Mutating a minibinder against a WRKY domain-containing protein

The target, from a WRKY domain-containing protein of Pentapetalae: MASSSDLGEIINAPAPELKEQRIILKTKSEVDVLDDGYKWRKYGKKMVKSSPYPRNYYKCSAYGCPVKKRVERDRDDPAYVITTYDGIHTHSVPT

The starting binder, a 64-residue minibinder: EEEEEEAIAYAIRLALRIFKKNKFPPSYISIIIRRSKKGTRTYYISIRKKNGSPFITITIKKIQ

The predicted pose of the binder on its target:
């Protein structure tokens, strides 16, 4: 993939303009909330009848940024956390 | 198209950032890109251990 010398620059590169994309990450983790480098404000929690695990809703804290994410445990394999991102960040990853 | 390549690159960077920031165990990063044949263009990307299940699986979908 990327060379080892450039990995840090690639990881921290500014977000490109992305249109109408939904990104779904299924991550094996014992920790419920993963650090993705962005700042978030929780704005909701929903208990889904078909799952014993709640769905938590977050909005990006940056001014004018439309990005939202949802975080929940996978009902079918609770070792995994499902994080769904909707929208395009209007800014780089905060330092 | 270029938009799709940019979306894939962005999603990989996001996953690698999560991998680094949450100090996942030392492992190999193997990225396998597969396009879904089911309707809209869906890409599956995995970051995995050498001999185990993936740490992070990425699905990219176009929002209607």
């Amino acid at each position: 993939m990327a060379s080892s010398s450039d990995l840090g620059e690639i990881i921290n590169a500014p977000a490109p303009e992305l249109k109408e994309q939904r990104i779904i990450l299924k991550t094996k983790s014992e920790v419920d909330v993963l650090d993705d480098g962005y700042k978030w404000r929780k704005y909701g929690k929903k208990m889904v009848k078909s799952s014993p695990y709640p769905r938590n809703y977050y909005k990006c804290s940056a001014y004018g940024c439309p990005v939202k994410k949802r975080v929940e445990r996978d009902r079918d394999d609770p070792a995994y956390v499902i994080t769904t991102y909707d929208g395009i960040h209007t800014h780089s990853v905060p330092t | 198209e270029e938009e799709e390549e940019e979306a894939i690159a962005y999603a990989i960077r996001l996953a690698l950032r999560i991998f680094k920031k949450n100090k996942f165990p030392p492992s190999y990063i193997s990225i396998i890109i597969r396009r879904s044949k089911k309707g809209t263009r869906t890409y599956y990307i995995s970051i995995r251990k050498k001999n185990g299940s993936p740490f992070i699986t990425i699905t990219i979908k176009k929002i209607q």

The site centres on an exposed strand of the target, Arg22 to Lys28, which pairs with the binder's third strand through backbone hydrogen bonds. Alongside, the binder's helix covers the target's nonpolar Ile23, Leu25 and Tyr85 and reaches a loop running from Leu34 to Gly37. All structures and binding effects described here are computed, and none has been measured. Each step mutates the template, meaning the best binder so far.

Step 1. Mutating glutamate 6 to arginine and alanine 7 to isoleucine is predicted to be helpful. The binder's Ala7 touches the target's Gln21, and the larger isoleucine also reaches Ile88, plausibly burying more nonpolar surface. Position 6 remains peripheral, while the binder's Tyr10 gains a hydrogen bond to the backbone of the target's His89. Neither mutation can be credited alone, and both enter the template.

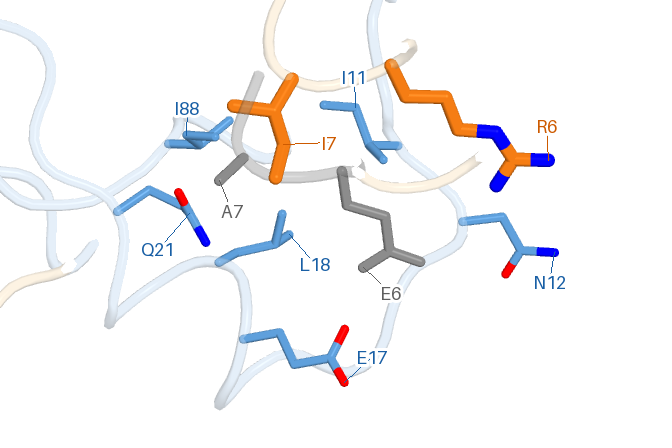
Glutamate 6 to arginine and alanine 7 to isoleucine near the target's Ile11, Gln21 and Ile88, with old side chains gray, new ones orange and target residues blue. Only one of the repeated predictions is pictured each time, with dashes for its possible hydrogen bonds; the description keeps to bonds found in a majority of the models.

Step 2. With isoleucine 18 to threonine and lysine 21 to arginine, predicted binding is greatly reduced. In the template, Ile18 lies against the target's Leu34 and Asp36, and Lys21 against Asp35 and Gly37. The variant cannot be placed reliably, so its contacts are unknown. Threonine, smaller and more polar, may cover the target's Leu34 poorly.

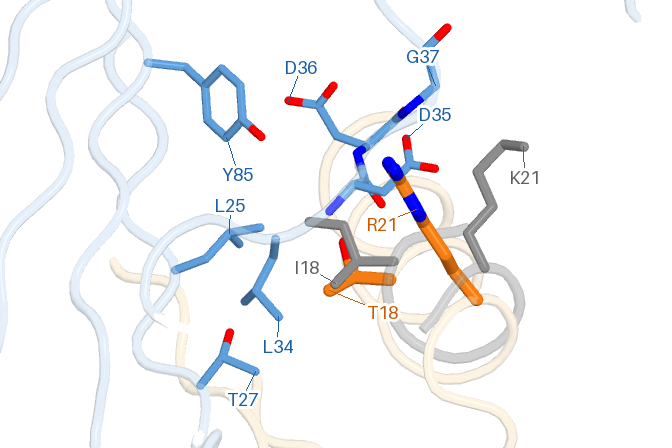
Isoleucine 18 to threonine and lysine 21 to arginine, overlaid on the template's pose by the target's Leu34 to Gly37.

Step 3. Asparagine 22 to phenylalanine, with isoleucine 56 to aspartate, is predicted to be very harmful, and no dependable arrangement of the complex emerges. The binder's Asn22 hydrogen-bonds to the backbone of the target's Asp35, which a phenyl ring cannot do. Aspartate puts a charge where Ile56 rests on the target's Thr27. Either change could be responsible.

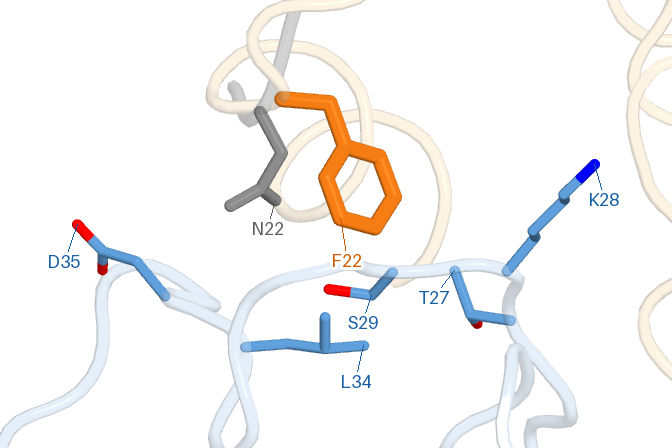
Asparagine 22 to phenylalanine near the target's Leu34 and Asp35.

Step 4. A variant carrying tyrosine 10 to glutamine and arginine 17 to lysine is predicted to bind far more weakly. Its position on the target is uncertain. Besides its hydrogen bond, the template's Tyr10 contacts the target's Ile11, Ile23 and Ile88, a greasy cluster probably better suited to a ring than to an amide. Lysine keeps the charge of Arg17, beside the target's Asp36 and Val93, but lacks its broad, flat tip.

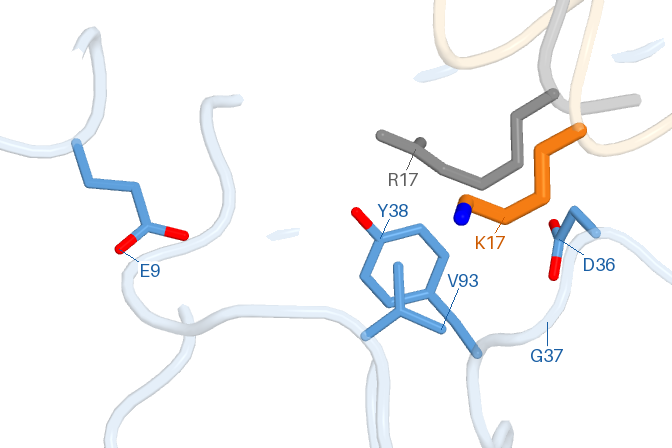
Arginine 17 to lysine near the target's Asp36, Tyr38 and Val93.

Step 5. Tyrosine 10 to phenylalanine and phenylalanine 24 to tyrosine together reduce predicted binding. Without the hydroxyl, residue 10 still touches the target's Ile23 but loses Ile11, Ile88 and the hydrogen bond to His89. Residue 24 trades the target's Thr27 and Ser29 for Lys28, hydrogen-bonding to its backbone. The new bond apparently does not make up for these losses.

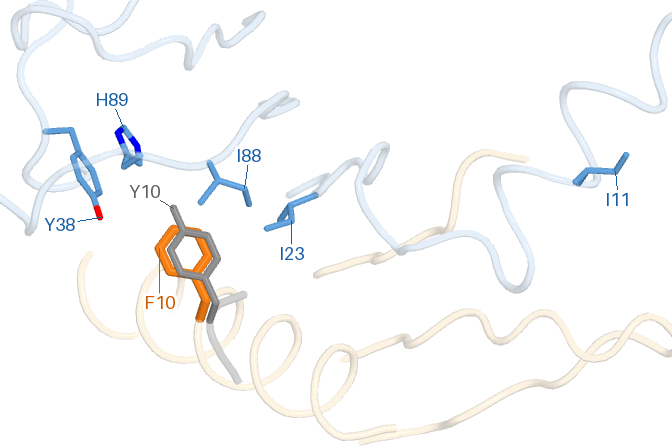
Tyrosine 10 to phenylalanine among the target's Ile11, Ile23, Ile88 and His89.

Step 6. Changing lysine 21 to glutamate and asparagine 22 to methionine is predicted to do great harm. Glutamate brings a like charge near the target's Asp35. Methionine gives up asparagine's hydrogen bond to that residue's backbone and its contact with Leu34, only grazing the target's Lys28. This is another poor result without Asn22, which suggests that its amide helps secure the end of the helix.

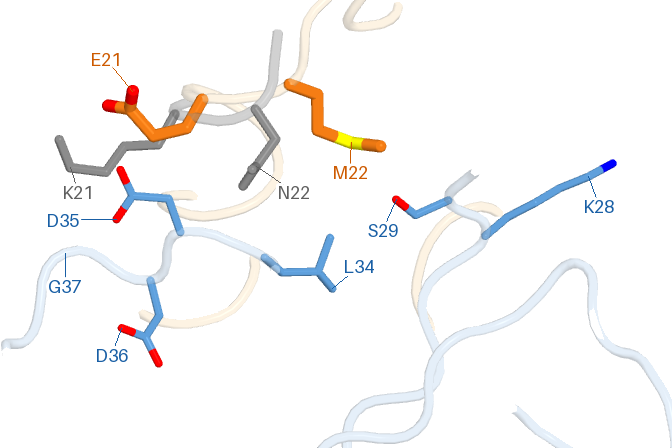
Lysine 21 to glutamate and asparagine 22 to methionine near the target's Lys28, Leu34 and Asp35.

Step 7. For isoleucine 58 to leucine with threonine 59 to isoleucine, predicted binding is reduced. Residue 58 still meets the target's Leu25, and residue 59 keeps its backbone pairing with Ile24. However, the binder's Leu14 loses the target's Leu25, and its Lys61 loses side-chain contact with Arg22. Moving a branch point at 58 may disturb the shared packing of helix and strand.

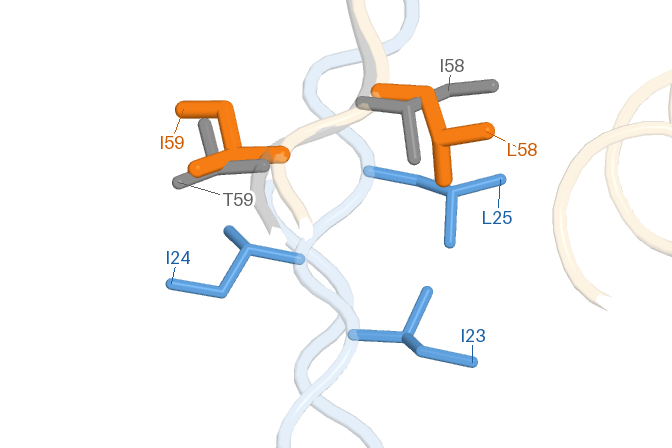
Isoleucine 58 to leucine and threonine 59 to isoleucine beside the target's Ile23, Ile24 and Leu25.

Step 8. Phenylalanine 24 to methionine and isoleucine 58 to tyrosine are together predicted to be harmful. Methionine retains the target's Thr27, but Tyr58 loses Leu25 and finds no lasting partner. The binder shifts, so that its Ser30 and Ile32 pair with the target's strand while residue 55 lets go of Lys28. Tyrosine may be too bulky for the original fit.

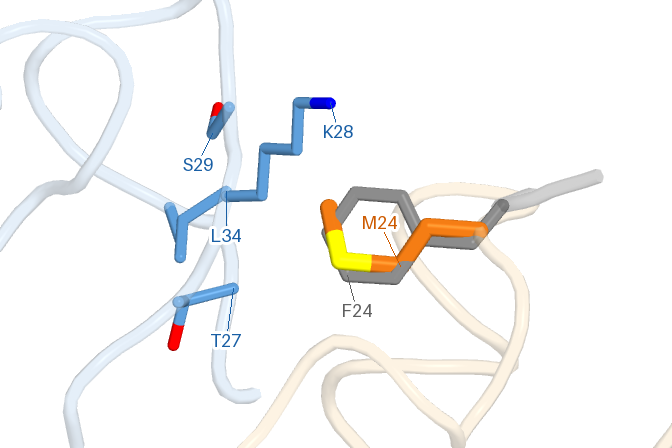
Phenylalanine 24 to methionine near the target's Thr27, Ser29 and Leu34.

Step 9. With arginine 13 to lysine and alanine 15 to threonine, the binder is predicted to bind more weakly. Neither residue at 13 has a persistent target contact, and both at 15 only brush the target's Leu25. The binder's Leu14 again loses Leu25. Threonine suits a helix less well than alanine and might unsettle its neighbour, but the contacts explain little.

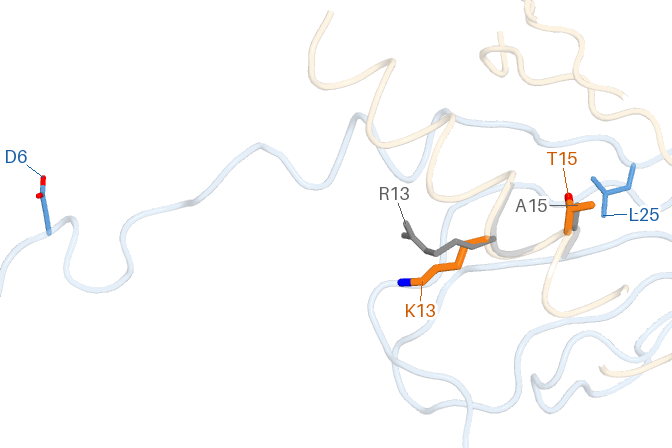
Arginine 13 to lysine and alanine 15 to threonine, with the target's Asp6 and Leu25.

Step 10. Predicted binding is reduced by isoleucine 56 to phenylalanine with threonine 59 to asparagine. Phe56 adds the target's Leu25 to the existing Thr27 contact, and Asn59 touches the target's Ile24 while keeping the backbone pairing. These gains do not explain the outcome. One possibility is that replacing two beta-branched residues, which favor strands, makes the binder's edge less stable.

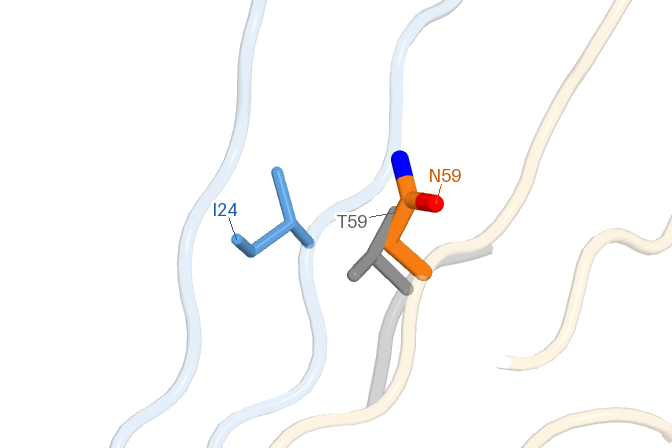
Threonine 59 to asparagine beside the target's Ile24.

Step 11. Lysine 38 to aspartate, together with phenylalanine 55 to valine, is predicted to be harmless. The binder's position 38 has no regular partner on the target either way. Valine loses the ring's contact with the target's Lys28 but preserves the backbone hydrogen bond, so the ring appears dispensable. With no clear gain, the template stays as it is.

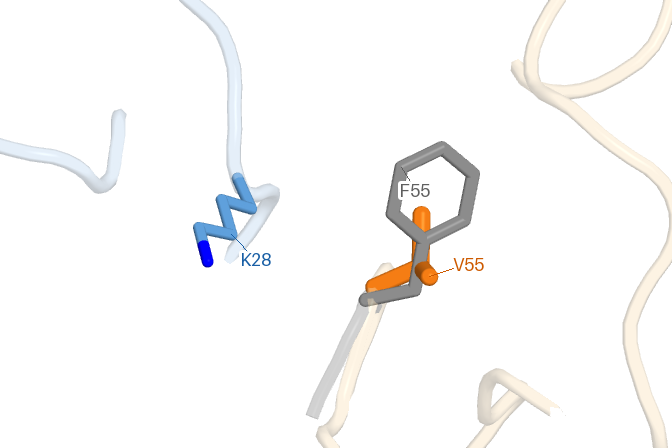
Phenylalanine 55 to valine beside the target's Lys28.

Step 12. Mutating tyrosine 10 to leucine and asparagine 22 to aspartate sharply reduces predicted binding, leaving no trustworthy model of the complex. Leucine is nonpolar but cannot hydrogen-bond to the target's His89. Aspartate resembles asparagine in shape, yet lacks its hydrogen-bond donor and brings negative charge toward the target's Asp35. Both template residues may depend on their polar groups.

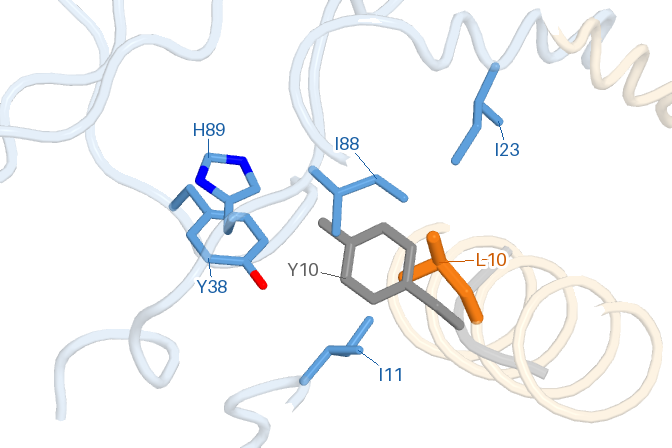
Tyrosine 10 to leucine, overlaid on the template's pose among the target's Ile11, Ile23, Ile88 and His89.

Step 13. The variant with threonine 59 to isoleucine and lysine 61 to proline is predicted to bind more tightly. Ile59 keeps the backbone pairing with the target's Ile24. Proline, which has no backbone NH, stays against the target's Arg22 without pairing with it, and the binder also loses hydrogen bonds to the target's Glu20 and Tyr80. The contacts do not account for the gain; isoleucine may favor the strand and proline stiffen its end. Both are carried forward, which hints that Ile59 was not the difficulty in step 7.

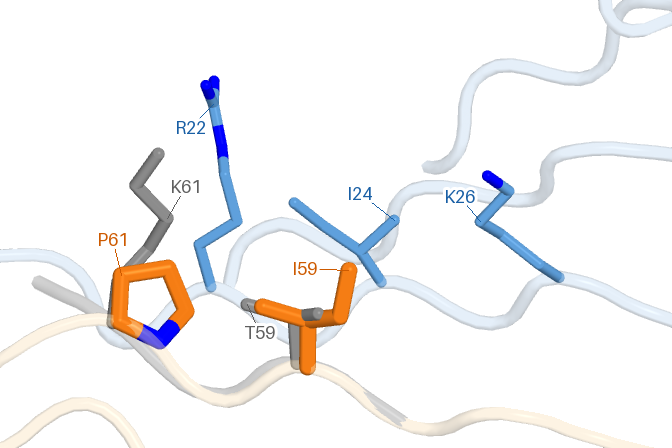
Threonine 59 to isoleucine and lysine 61 to proline along the target's Arg22, Ile24 and Lys26.

Step 14. Phenylalanine 24 to leucine with phenylalanine 55 to lysine is predicted to be harmful. Leu24 only skims the target's Thr27 and Ser29, where the ring sits firmly. Lys55 retains the backbone bond to the target's Lys28, though it adds positive charge nearby. Every replacement of Phe24 has accompanied a poorer prediction, suggesting that the plain ring fits best.

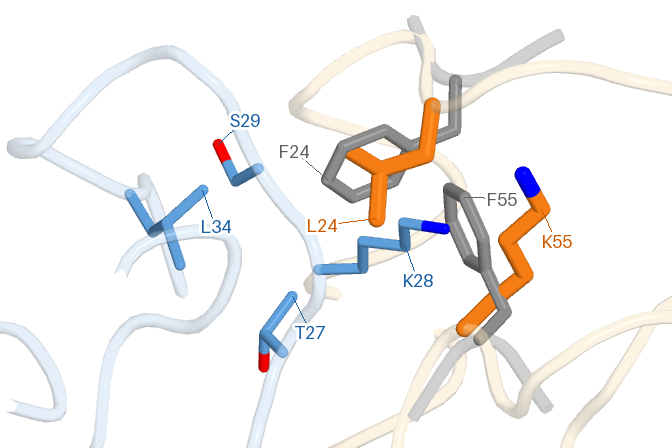
Phenylalanine 24 to leucine and phenylalanine 55 to lysine near the target's Thr27, Lys28 and Ser29.

Step 15. With phenylalanine 55 to valine and isoleucine 56 to methionine, predicted binding is improved. Val55 keeps the pairing with the target's Lys28. Methionine reaches the target's Leu25 as well as Thr27, and the binder's Phe24 gains the target's Leu34. Since Val55 brought no gain in step 11, methionine is the likelier contributor. Phe56 reached the same residues in step 10, so flexibility may matter as well as reach. Both mutations join the template.

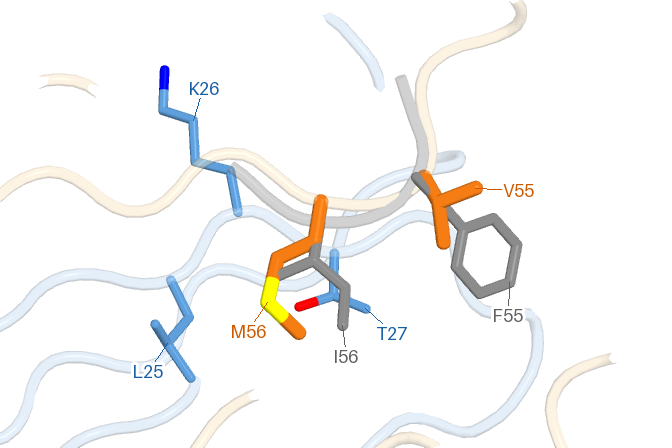
Phenylalanine 55 to valine and isoleucine 56 to methionine by the target's Leu25 to Thr27, with the old binder overlaid on the new pose.

Step 16. Methionine 56 to tyrosine and isoleucine 63 to glutamine yield a design predicted to bind much more weakly. Tyrosine keeps the target's Thr27 but loses Leu25, while position 63 is marginal before and after. A rigid ring with a polar tip probably fits the space at 56 less well than methionine does.

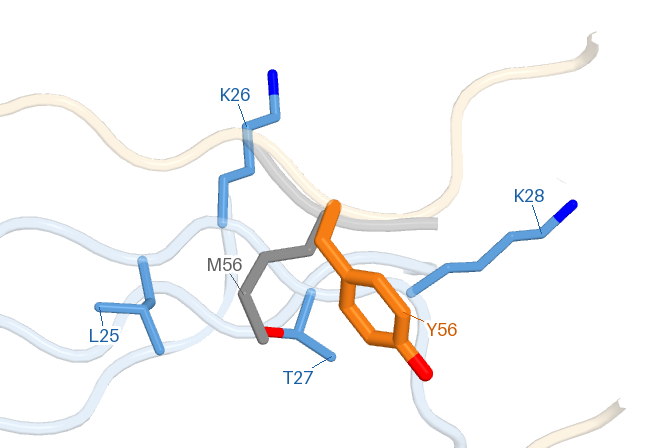
Methionine 56 to tyrosine beside the target's Leu25, Thr27 and Lys28.

Step 17. After lysine 21 to arginine and tyrosine 44 to phenylalanine, predicted binding is essentially unchanged. Arginine forms a salt bridge with the target's Asp35 and touches Gly37, while residue 44 stays out of the interface. The salt bridge may be worth little because water competes for both charges. Neither mutation is kept, but the tolerance of Arg21 here points toward Thr18 as the problem in step 2.

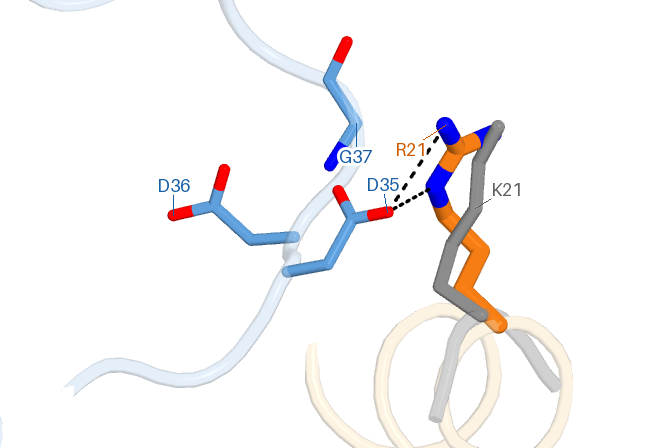
Lysine 21 to arginine near the target's Asp35, Asp36 and Gly37.

Step 18. Isoleucine 31 to methionine and isoleucine 60 to valine are predicted to be harmless. Residue 31 loses a glancing contact with the target's Leu7, and residue 60 remains at the fringe of the target's Gln21 and Arg22. Both substitutions are conservative and involve little of the interface. The template is retained.

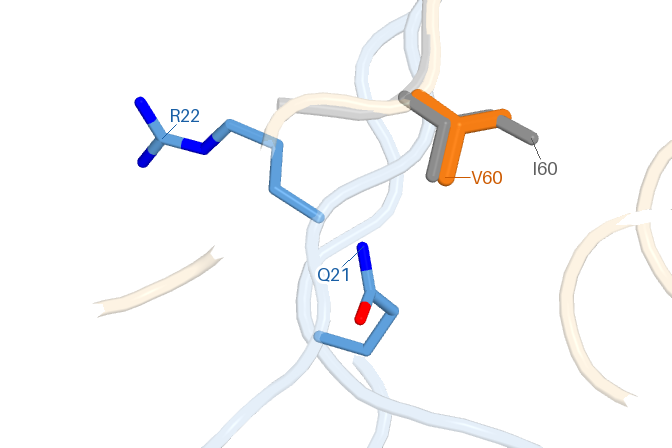
Isoleucine 60 to valine near the target's Gln21 and Arg22.

Step 19. Lysine 21 to glutamate, with isoleucine 31 to valine, leaves predicted binding about the same, and neither is adopted. Glutamate lies against the target's Asp35 and Gly37 despite the like charge, and Val31 grazes the target's Leu7 as isoleucine does. Position 21 thus seems indifferent to charge, making the loss of Asn22 the more probable cause in step 6.

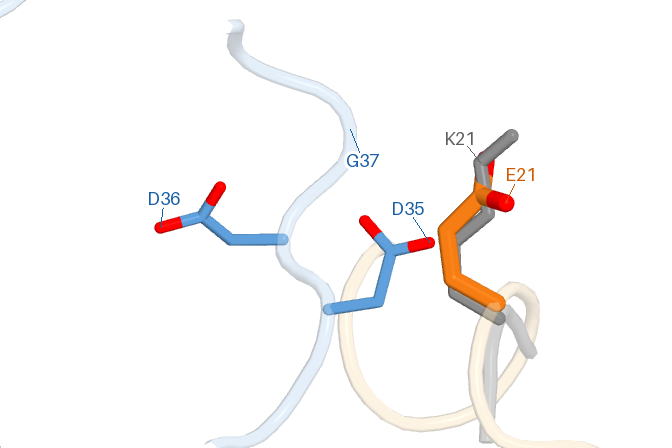
Lysine 21 to glutamate near the target's Asp35, Asp36 and Gly37.

The best design overall is the template from step 15: EEEEERIIAYAIRLALRIFKKNKFPPSYISIIIRRSKKGTRTYYISIRKKNGSPVMTIIIPKIQ

It carries Arg6, Ile7, Val55, Met56, Ile59 and Pro61, and is predicted to bind far more tightly than the starting binder. In its confidently modelled interface, Arg6 forms a salt bridge with the target's Glu17, and Arg13 hydrogen-bonds to the backbone of the target's Ile11 and Ala13.

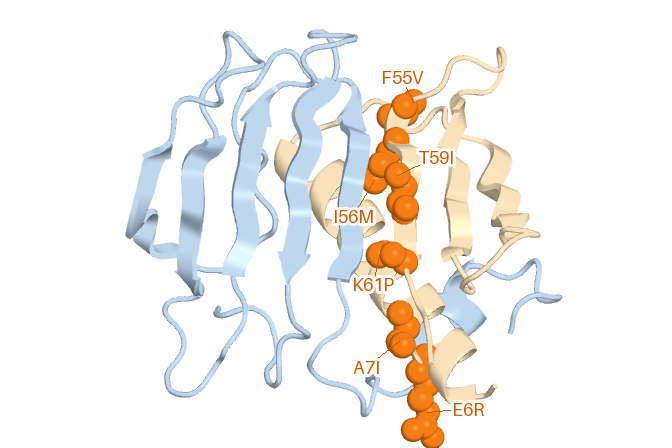
The final complex, with the target pale blue, the binder pale orange and side chains that differ from the start as orange spheres.

The predictions favor a binder that pairs its strand with the target's Ile24, Lys26 and Lys28 and covers the adjoining nonpolar surface. Because the mutations came in pairs, individual preferences are inferences. On the binder's strand, they point to flexible methionine at 56 and isoleucine at 58 against the target's Leu25, with valine at 55, isoleucine at 59 and proline at 61. On the helix, they favor Arg6 with Ile7, nonpolar Leu14 and Ile18, and a retained Arg17, followed by Phe24 in the loop. Tyr10 and Asn22 appear especially valuable, each combining close packing with a hydrogen bond to the target's backbone.

The changes to avoid are those that remove these hydrogen bonds, place a polar residue at 18, or put a ring or an acid at 56 or tyrosine at 58. Charge at binder position 21 and conservative changes at 31, 44 and 60 make little predicted difference.